# Notebook: antibody Fv variants against Dynein light chain

The target is Dynein light chain from Oomycota, and the binder is an antibody Fv made of a VH and a VL chain.

Target sequence: MSKAVKKDDVTVGALRIVHKDSSKEMEDLIVNSATNALKAYYKGEKNHFTEVAQQIKKELEDANDGCWHVVVGKSFGSFVTHEVKKMVYFFLGQIGFLVFRHG

Starting Fv, the first baseline: VH: DVQLKQSGPGLVQPSQSLSITCTVSGFSLTDYGVHWVRQSPGKGLEWLGVIYWNGQKYYNAAFISRLTISKDNSKSQVFFKMNSLQANDTGIYYCGRENDVGPIEYWGQGTSVTVSS VL: DIQMTQTTSSLSASLGDRVTISCRASQDVYQILNWYQQKPDGTVKLLIYYADVLASGVPSRFSGSGSGTDYSLTISNLEQEDIATYFCQQLAGLPPTFGGGTKLEIK

In silico complex, binder last:
Amino acid sequence: MSKAVKKDDVTVGALRIVHKDSSKEMEDLIVNSATNALKAYYKGEKNHFTEVAQQIKKELEDANDGCWHVVVGKSFGSFVTHEVKKMVYFFLGQIGFLVFRHG
Amino acid sequence: DVQLKQSGPGLVQPSQSLSITCTVSGFSLTDYGVHWVRQSPGKGLEWLGVIYWNGQKYYNAAFISRLTISKDNSKSQVFFKMNSLQANDTGIYYCGRENDVGPIEYWGQGTSVTVSS
Amino acid sequence: DIQMTQTTSSLSASLGDRVTISCRASQDVYQILNWYQQKPDGTVKLLIYYADVLASGVPSRFSGSGSGTDYSLTISNLEQEDIATYFCQQLAGLPPTFGGGTKLEIK
Repeated sequence: MSKAVKKDDVTVGALRIVHKDSSKEMEDLIVNSATNALKAYYKGEKNHFTEVAQQIKKELEDANDGCWHVVVGKSFGSFVTHEVKKMVYFFLGQIGFLVFRHG
Repeated sequence: DVQLKQSGPGLVQPSQSLSITCTVSGFSLTDYGVHWVRQSPGKGLEWLGVIYWNGQKYYNAAFISRLTISKDNSKSQVFFKMNSLQANDTGIYYCGRENDVGPIEYWGQGTSVTVSS
Repeated sequence: DIQMTQTTSSLSASLGDRVTISCRASQDVYQILNWYQQKPDGTVKLLIYYADVLASGVPSRFSGSGSGTDYSLTISNLEQEDIATYFCQQLAGLPPTFGGGTKLEIK
């Protein structure tokens, strides 16, 4: 992130979309699914981010065709192949989410 | 024991500047963002801006021309300065620390500001 | 900006009652919706975040619900200390925006 003119994320708040290749409809589904799953973690219903990722994957696969992949964590690097219009990388506060369909 | 304590003048004359210092304890300014919110009779609660752990700042567009937020990590202090106050800037000004997922979890006690003519 | 509307500005209820306060967003806020309590002395406290997650130290008689654009805060078994103004806030977009508040009084 540049200190100068580079636009910082214009959606500064809890939700910060870093990068996306998705329709608005797909983005809404992904963000809502991630929010639901993350809430379960903070309510104590889930104890590991793997469980958060699993819930998102299941919800998306129940609602859509294809194989979805989900990474959840405060810090990670990634380099992935994804289907056109089927990827969102975003944060809820300090928690990052990479969600995409491939295969 | 997270605390945010606010200081600053309560009475300001029109066209003058408001300065509030938010002194924090129980956490490091290098770990959390600190937000500013005000409450006024005419507009209710308004988010004014934030300074994050890395020093990045974001302002409500309505205030960006006259608002400066800064901090000193070593002194655990966040500074709020707003210029050119008018009567409709009368209200209560709060600083607050966000939690891991964004909401303001801990609030300062508030600084009551009256802009009198 | 995302507009947050609390259509009820003032509400009166009796001790022991169940009270529901409503909040509507002008667009989907993905349940990134918080509830704050402001006491008469001006102190502000986070009650609920992400629509229904109870903040630390908040009594279980407070609960939240909702999705999409429609959200609510419920206070069961109303107590004297619940006299306050309740504000919703969205954090899905910038700037974060608040509802106009609902003042709760005990009759």

Every structure and ranking below was computed by a structure prediction model, and none has been tested by experiment. Residues are numbered sequentially along each chain.

1. The first round combined three VH mutations: Y58I in CDR-H2, and D100Y and V101W in CDR-H3. In the baseline, Y58 packed against target V12, D100 formed a salt bridge with target K74 and a backbone-to-backbone H-bond with Q94, and V101 packed against Y42. The triple mutant underperformed in silico by a wide margin, and the baseline stayed. The model gave no placement reliable enough to read new contacts from. One likely factor is that Y100 has no negative charge to offer K74, though the three mutations were not separated.

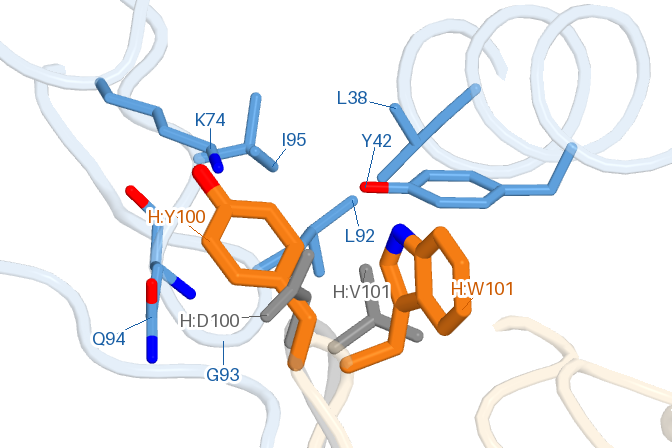
VH V101W and D100Y laid onto the baseline pose, with the old side chains gray, the new ones orange and target residues, including Y42, K74 and Q94, blue. Here and below, any dashes link polar atoms that lie close in one sampled model; a bond that most other predictions lack is treated as absent in the text.

2. This round held a single VL mutation, L94T in CDR-L3. L94 had packed against V12, which lies in a target loop. The variant outperformed the baseline in silico and replaced it, so T94 was carried forward. T94 still packed against V12, and its side chain also gained an H-bond to the V12 backbone. The likely reason is polarity: threonine has a hydroxyl that can make such a bond, and leucine does not.

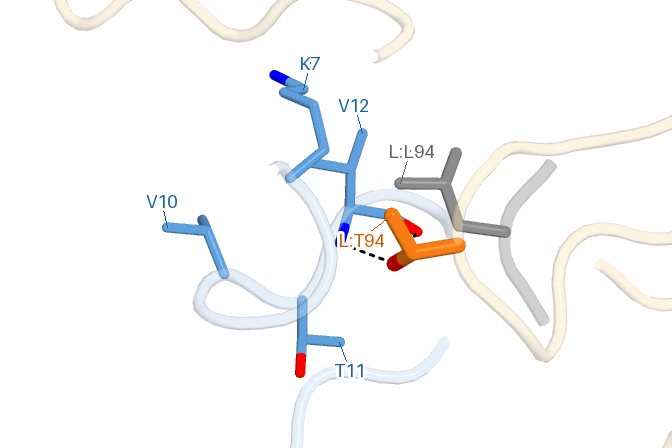
VL L94T beside target residues K7, V10, T11 and V12.

3. Three mutations came together: VH W53R in CDR-H2, VH D100E in CDR-H3 and VL Y30L in CDR-L1. W53 had no steady target contact. D100 held its salt bridge with K74 and its backbone pairing with Q94. Y30 packed against L15, D28 and V31 and H-bonded with K24 and D28. The variant ranked far worse, and the baseline was kept. With no dependable pose, the new contacts are unknown. Leucine cannot replace the H-bonds of Y30, which may have contributed, but this round alone could not assign the blame.

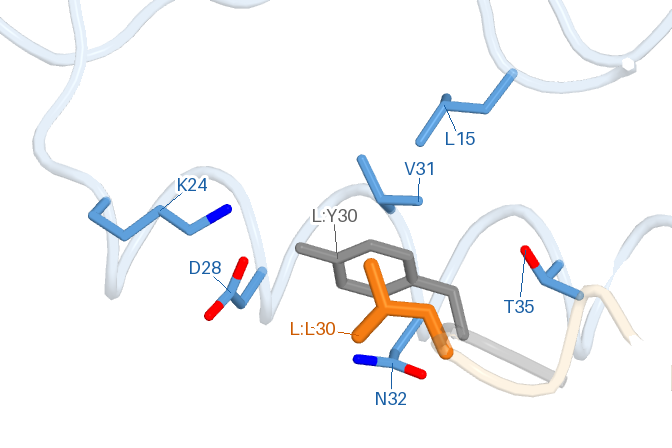
VL Y30L laid onto the baseline pose, near target residues L15, K24, D28 and V31.

4. The mutations were VH D31R in CDR-H1, VH Y58K in CDR-H2 and VL Y50L in CDR-L2. The backbone of D31 H-bonded to Q94, Y58 packed against V10 and V12, and Y50 packed against T35 and K39 on a target helix. Together they underperformed badly in silico, leaving the baseline unchanged. The prediction did not settle on a believable arrangement. K58 would bring a charge to a spot lined by two valines, a plausible handicap, but the three effects remain entangled.

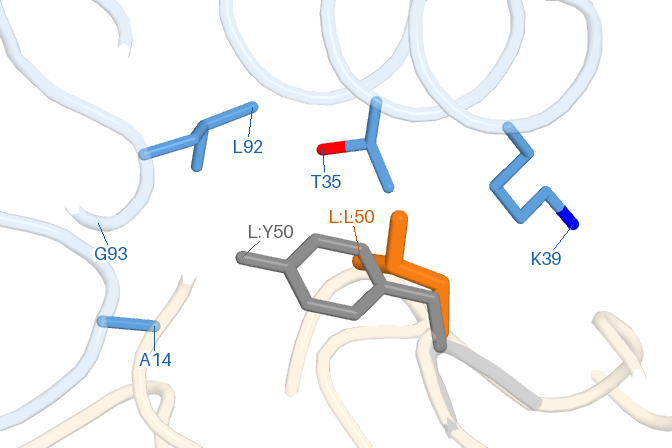
VL Y50L laid onto the baseline pose, with target residues including T35 and K39.

5. Here VH Y32P (CDR-H1), VH Y58Q (CDR-H2) and VL Y50V (CDR-L2) were combined. Y32 made only slight contact with Q94, Y58 packed against V10 and V12, and Y50 against T35 and K39. The variant ranked plainly worse, and the baseline held. This time the pose could be read. P32 still grazed Q94, Q58 kept V12 but lost V10, and V50 kept K39 but lost T35. VH Y52 and Q56 newly packed against V10, while VL T94 stopped packing against V12. Replacing two large aromatic side chains with smaller ones probably cost packing, though no single mutation can be singled out.

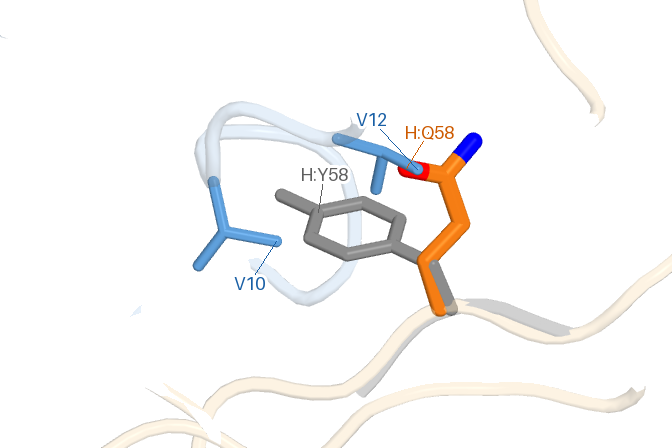
VH Y58Q, with the old binder laid onto the new pose, beside target residues V10 and V12.

6. VH W53R was made alone. W53, in CDR-H2, had no steady contact with the target. The variant ranked level with the baseline, so the mutation was not adopted. R53 only just reached Q94, and the close approach of two like charges, VL D28 and target D28, disappeared from the prediction. A position with so little contact probably has little influence on the ranking.

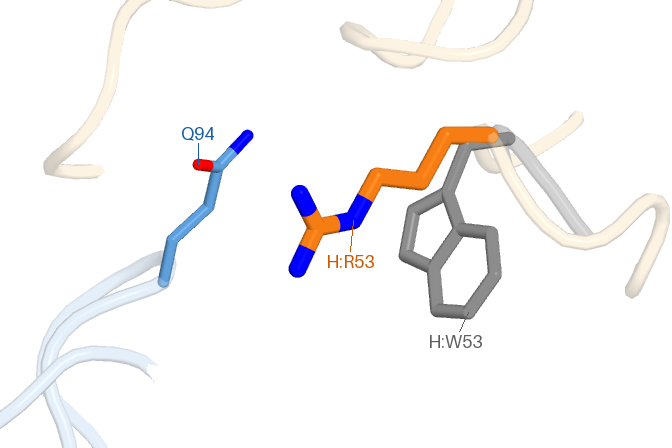
VH W53R near target residue Q94.

7. VL Q31K was the only mutation. Q31, in CDR-L1, H-bonded with N36 and K39 on a target helix. The variant underperformed by a large margin in silico, and the baseline stayed. No pose was firm enough to show what K31 would touch. The likely problem is charge, since lysine places a second positive group near K39.

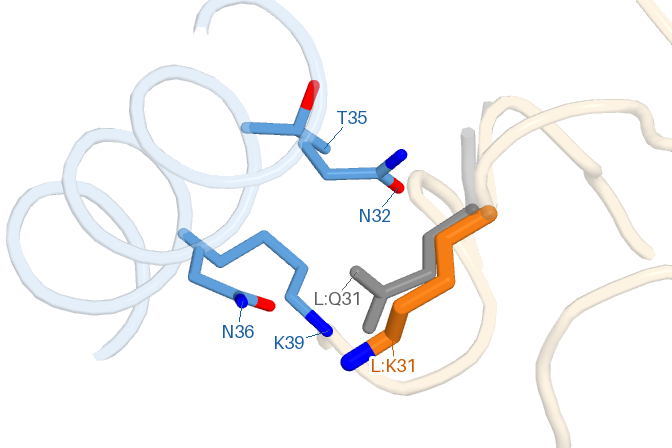
VL Q31K laid onto the baseline pose, with target residues N32, T35, N36 and K39.

8. Three VL mutations were combined: Y30F and I32Y in CDR-L1, and D52E in CDR-L2. Y30 packed against L15, D28 and V31 and H-bonded with K24 and D28. I32 lightly touched A14, L15, T35 and L92. D52 packed against K39 and formed salt bridges with K39 and K43. The set ranked far worse and was dropped, and its predicted placement could not be trusted. F30 keeps the aromatic ring but lacks the hydroxyl needed for the H-bonds, which is one possible cause among three.

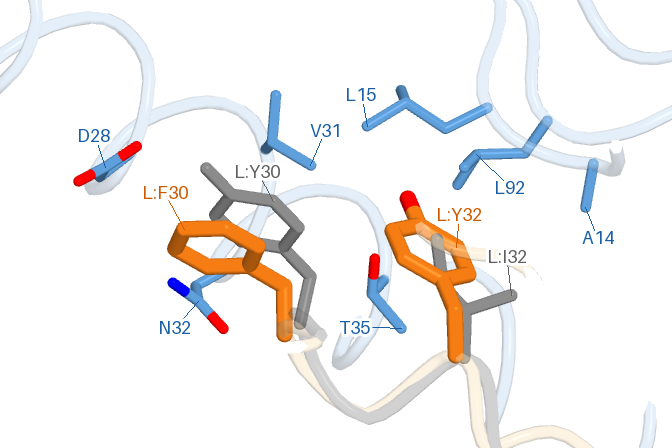
VL Y30F and I32Y laid onto the baseline pose, near target residues including L15, D28, V31 and L92.

9. The VL mutations were Y30L and Q31I in CDR-L1 and T94Y in CDR-L3. Y30 had its packing against L15, D28 and V31 and its H-bonds with K24 and D28; Q31 H-bonded with N36 and K39; T94 packed against V12 and H-bonded to its backbone. The variant fell far behind the baseline in silico and was not kept. The model offered no convincing pose. Both CDR-L1 changes put hydrocarbon side chains where polar groups had been H-bonding, a probable loss, while the part played by Y94 stays unclear.

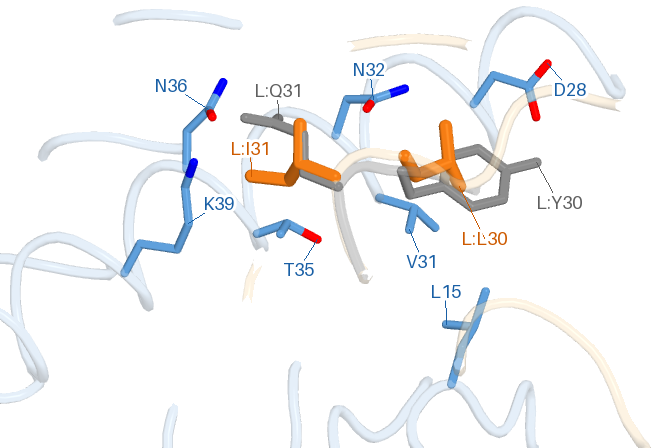
VL Y30L and Q31I laid onto the baseline pose, with target residues including D28, V31, N36 and K39.

10. VL Y30L was now made by itself, replacing the CDR-L1 tyrosine that packed against L15, D28 and V31 and H-bonded with K24 and D28. It ranked far worse, and the baseline was retained. Again no reliable interface emerged. This isolates the mutation: Y30L is enough to cause a collapse in the prediction, probably because leucine has neither the ring nor the hydroxyl of tyrosine.

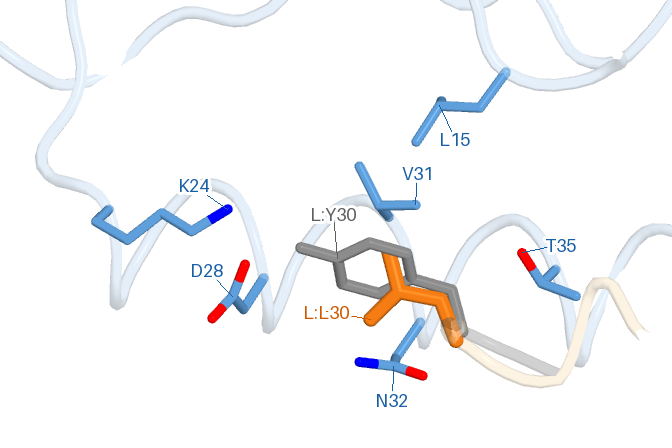
VL Y30L alone, laid onto the baseline pose, near target residues L15, K24, D28 and V31.

11. VH W53R (CDR-H2), VH D100E (CDR-H3) and VL P95S (CDR-L3) were combined. W53 and P95 had no steady target contact, while D100 had its salt bridge with K74 and backbone pairing with Q94. The variant outperformed the baseline in silico, and all three mutations were carried forward. E100 kept both of those links, added an H-bond to Y42 and packed against Y42 and Q94. R53 and S95 only grazed Q94 and V12. T94 exchanged its side-chain H-bond and packing at V12 for a backbone-to-backbone H-bond. The longer acidic side chain of E100 may explain the gain. W53R had been neutral alone, but D100E and P95S were never separated.

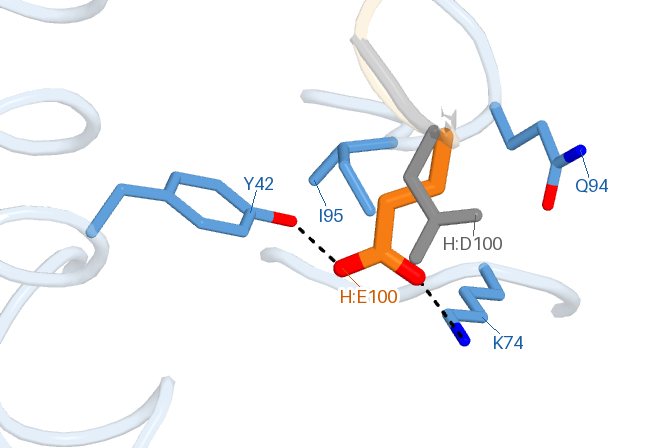
VH D100E beside target residues Y42, K74, Q94 and I95.

12. Three VL mutations were tried: I32P in CDR-L1, Y50D in CDR-L2 and P96I in CDR-L3. I32 lightly touched A14, L15, T35 and L92, Y50 packed against T35 and K39, and P96 brushed V12. The variant ranked far worse, and the baseline stood. Its pose was too uncertain to interpret. D50 might have been expected to attract K39, so the loss of tyrosine's bulk is the likelier problem at that position, if that position was to blame.

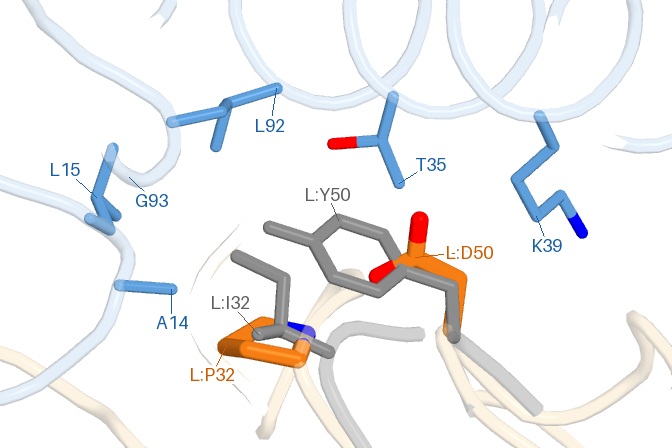
VL Y50D and I32P laid onto the baseline pose, with target residues including L15, T35, K39 and L92.

13. This round joined VH V101I (CDR-H3), VL Y30F (CDR-L1) and VL Y49E (framework). V101 packed against Y42, and Y49 touched Y42 lightly. Y30 packed against L15, D28, V31 and N32 and H-bonded with K24 and D28. The trio underperformed heavily in silico and was set aside, with no settled contacts to report. The missing hydroxyl of F30 is again a reasonable suspect, but the other two mutations were present as well.

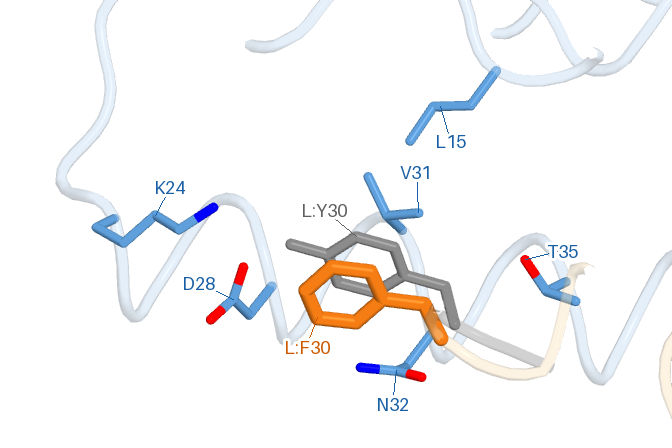
VL Y30F laid onto the baseline pose, near target residues including K24, D28, V31 and N32.

14. The VL mutations were D52E and V53D in CDR-L2 and S95W in CDR-L3. D52 formed salt bridges with K39 and K43, V53 packed against K39, Y42 and K43, and S95 grazed V12. The variant ranked far worse, so the baseline remained. No usable pose was returned. Charge alone does not account for this, because E52 keeps the negative charge and D53 adds another near two lysines.

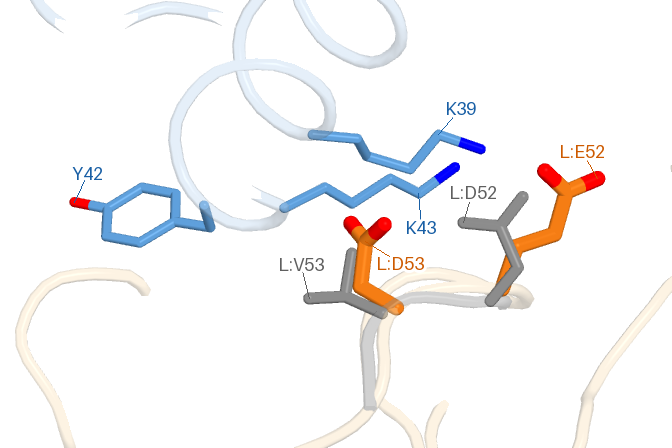
VL V53D and D52E laid onto the baseline pose, beside target residues K39, Y42 and K43.

15. VH E100L (CDR-H3) was combined with VL Q31T (CDR-L1) and VL Y49H (framework). E100 made a salt bridge with K74, an H-bond with Y42, packing against Y42 and Q94, and backbone pairing with Q94. Q31 lightly touched T35, N36 and K39, and Y49 lightly touched Y42. The variant dropped far below the baseline in silico and was rejected. Its binding mode was unresolved. L100 cannot form a salt bridge with K74, a likely cost, though the shares of the three mutations are unknown.

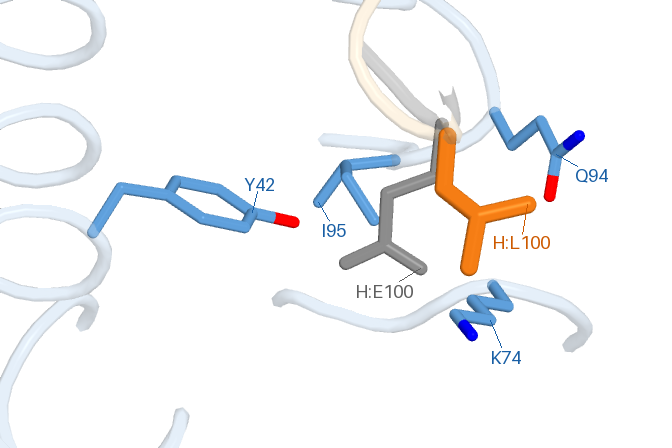
VH E100L laid onto the baseline pose, near target residues Y42, K74, Q94 and I95.

16. VL Y30L was made alone on the current baseline, where Y30 packed against L15, D28, V31 and N32 and H-bonded with K24 and D28. It ranked far worse, and Y30 was kept. The model could not place the variant with confidence. The result matches the earlier single mutation, so the improved surroundings did not rescue leucine. The loss of tyrosine's H-bonds remains the simplest inference.

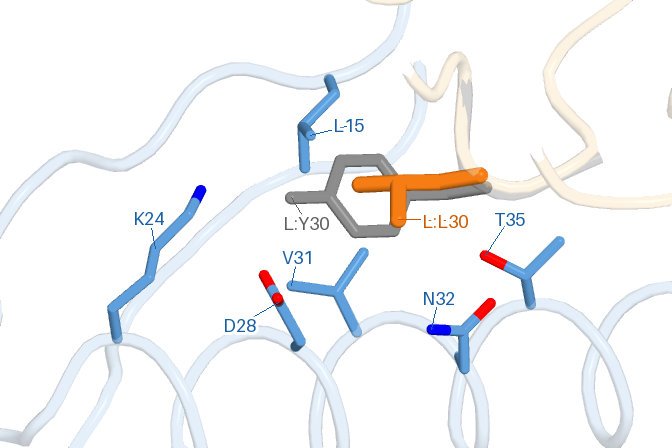
VL Y30L laid onto the current baseline pose, with target residues including L15, K24, D28 and N32.

17. VL D52E was made alone. D52, in CDR-L2, formed salt bridges with K39 and K43 on a target helix. The variant underperformed by a wide margin in silico, and the baseline was unchanged. The predicted pose shifted, and E52 had no steady contact with the target. Since the charge is the same, the extra length of glutamate is the probable difference, though the contacts do not show why it mattered so much.

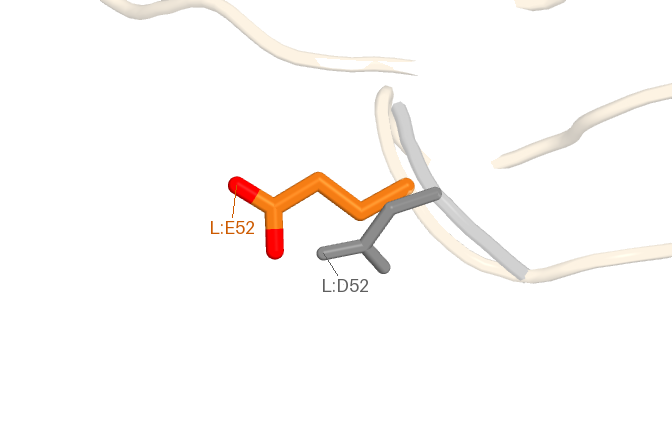
VL D52E, with the old binder laid onto the new pose and no target residue close enough to be drawn.

The overall best was the round 11 design, which carries VH W53R and D100E and VL L94T and P95S. It ranked far better than the starting Fv, with a confident predicted interface.

Final Fv: VH: DVQLKQSGPGLVQPSQSLSITCTVSGFSLTDYGVHWVRQSPGKGLEWLGVIYRNGQKYYNAAFISRLTISKDNSKSQVFFKMNSLQANDTGIYYCGRENEVGPIEYWGQGTSVTVSS VL: DIQMTQTTSSLSASLGDRVTISCRASQDVYQILNWYQQKPDGTVKLLIYYADVLASGVPSRFSGSGSGTDYSLTISNLEQEDIATYFCQQLAGTSPTFGGGTKLEIK

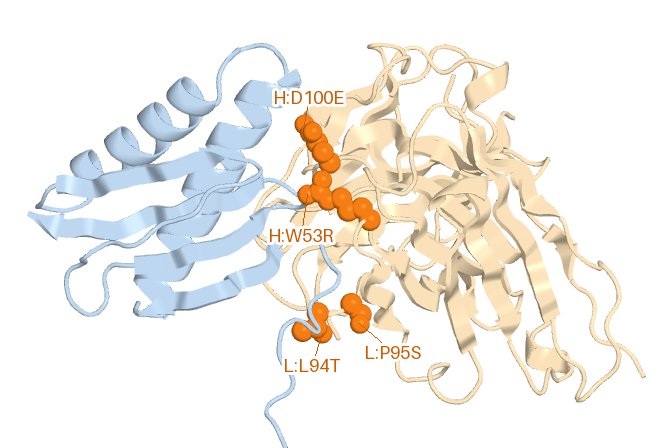
The whole final complex, with the target pale blue, the binder pale orange and the side chains that differ from the start shown as orange spheres.

**What this target wants from a binder**

The predictions favor a VL that grips the target's helices with precise polar contacts. The clearest requirement is tyrosine at VL 30, where a ring packs against L15, D28, V31 and N32 and a hydroxyl can H-bond with K24 and D28. Leucine failed there alone on two baselines, and phenylalanine appeared only in failing combinations. VL 52 favors aspartate facing K39 and K43, and glutamate failed alone despite its matching charge. VL 31 favors a neutral, polar glutamine near N36 and K39. Lysine failed there alone, while isoleucine and threonine failed only in company.

At VL 94, threonine was predicted to beat leucine beside V12. At VH 100, an acidic residue facing K74 is favored. Glutamate joined the best design, but its own share of that gain is unproven, and tyrosine and leucine failed there only within combinations.

The evidence is softer elsewhere. Tyrosine at VH 58 and VL 50, and valine at VH 101 and VL 53, supply packing against V12, the T35 and K39 surface, and Y42. Every replacement tried at these positions ranked worse, but always alongside other mutations, so keeping them is the cautious choice. VH 53 appears tolerant, since arginine alone changed nothing. The predictions advise against adding positive charge near K39, removing the acidic partners of K24's neighboring lysines K39, K43 and K74, or assuming that a similar side chain will fit as well as the original.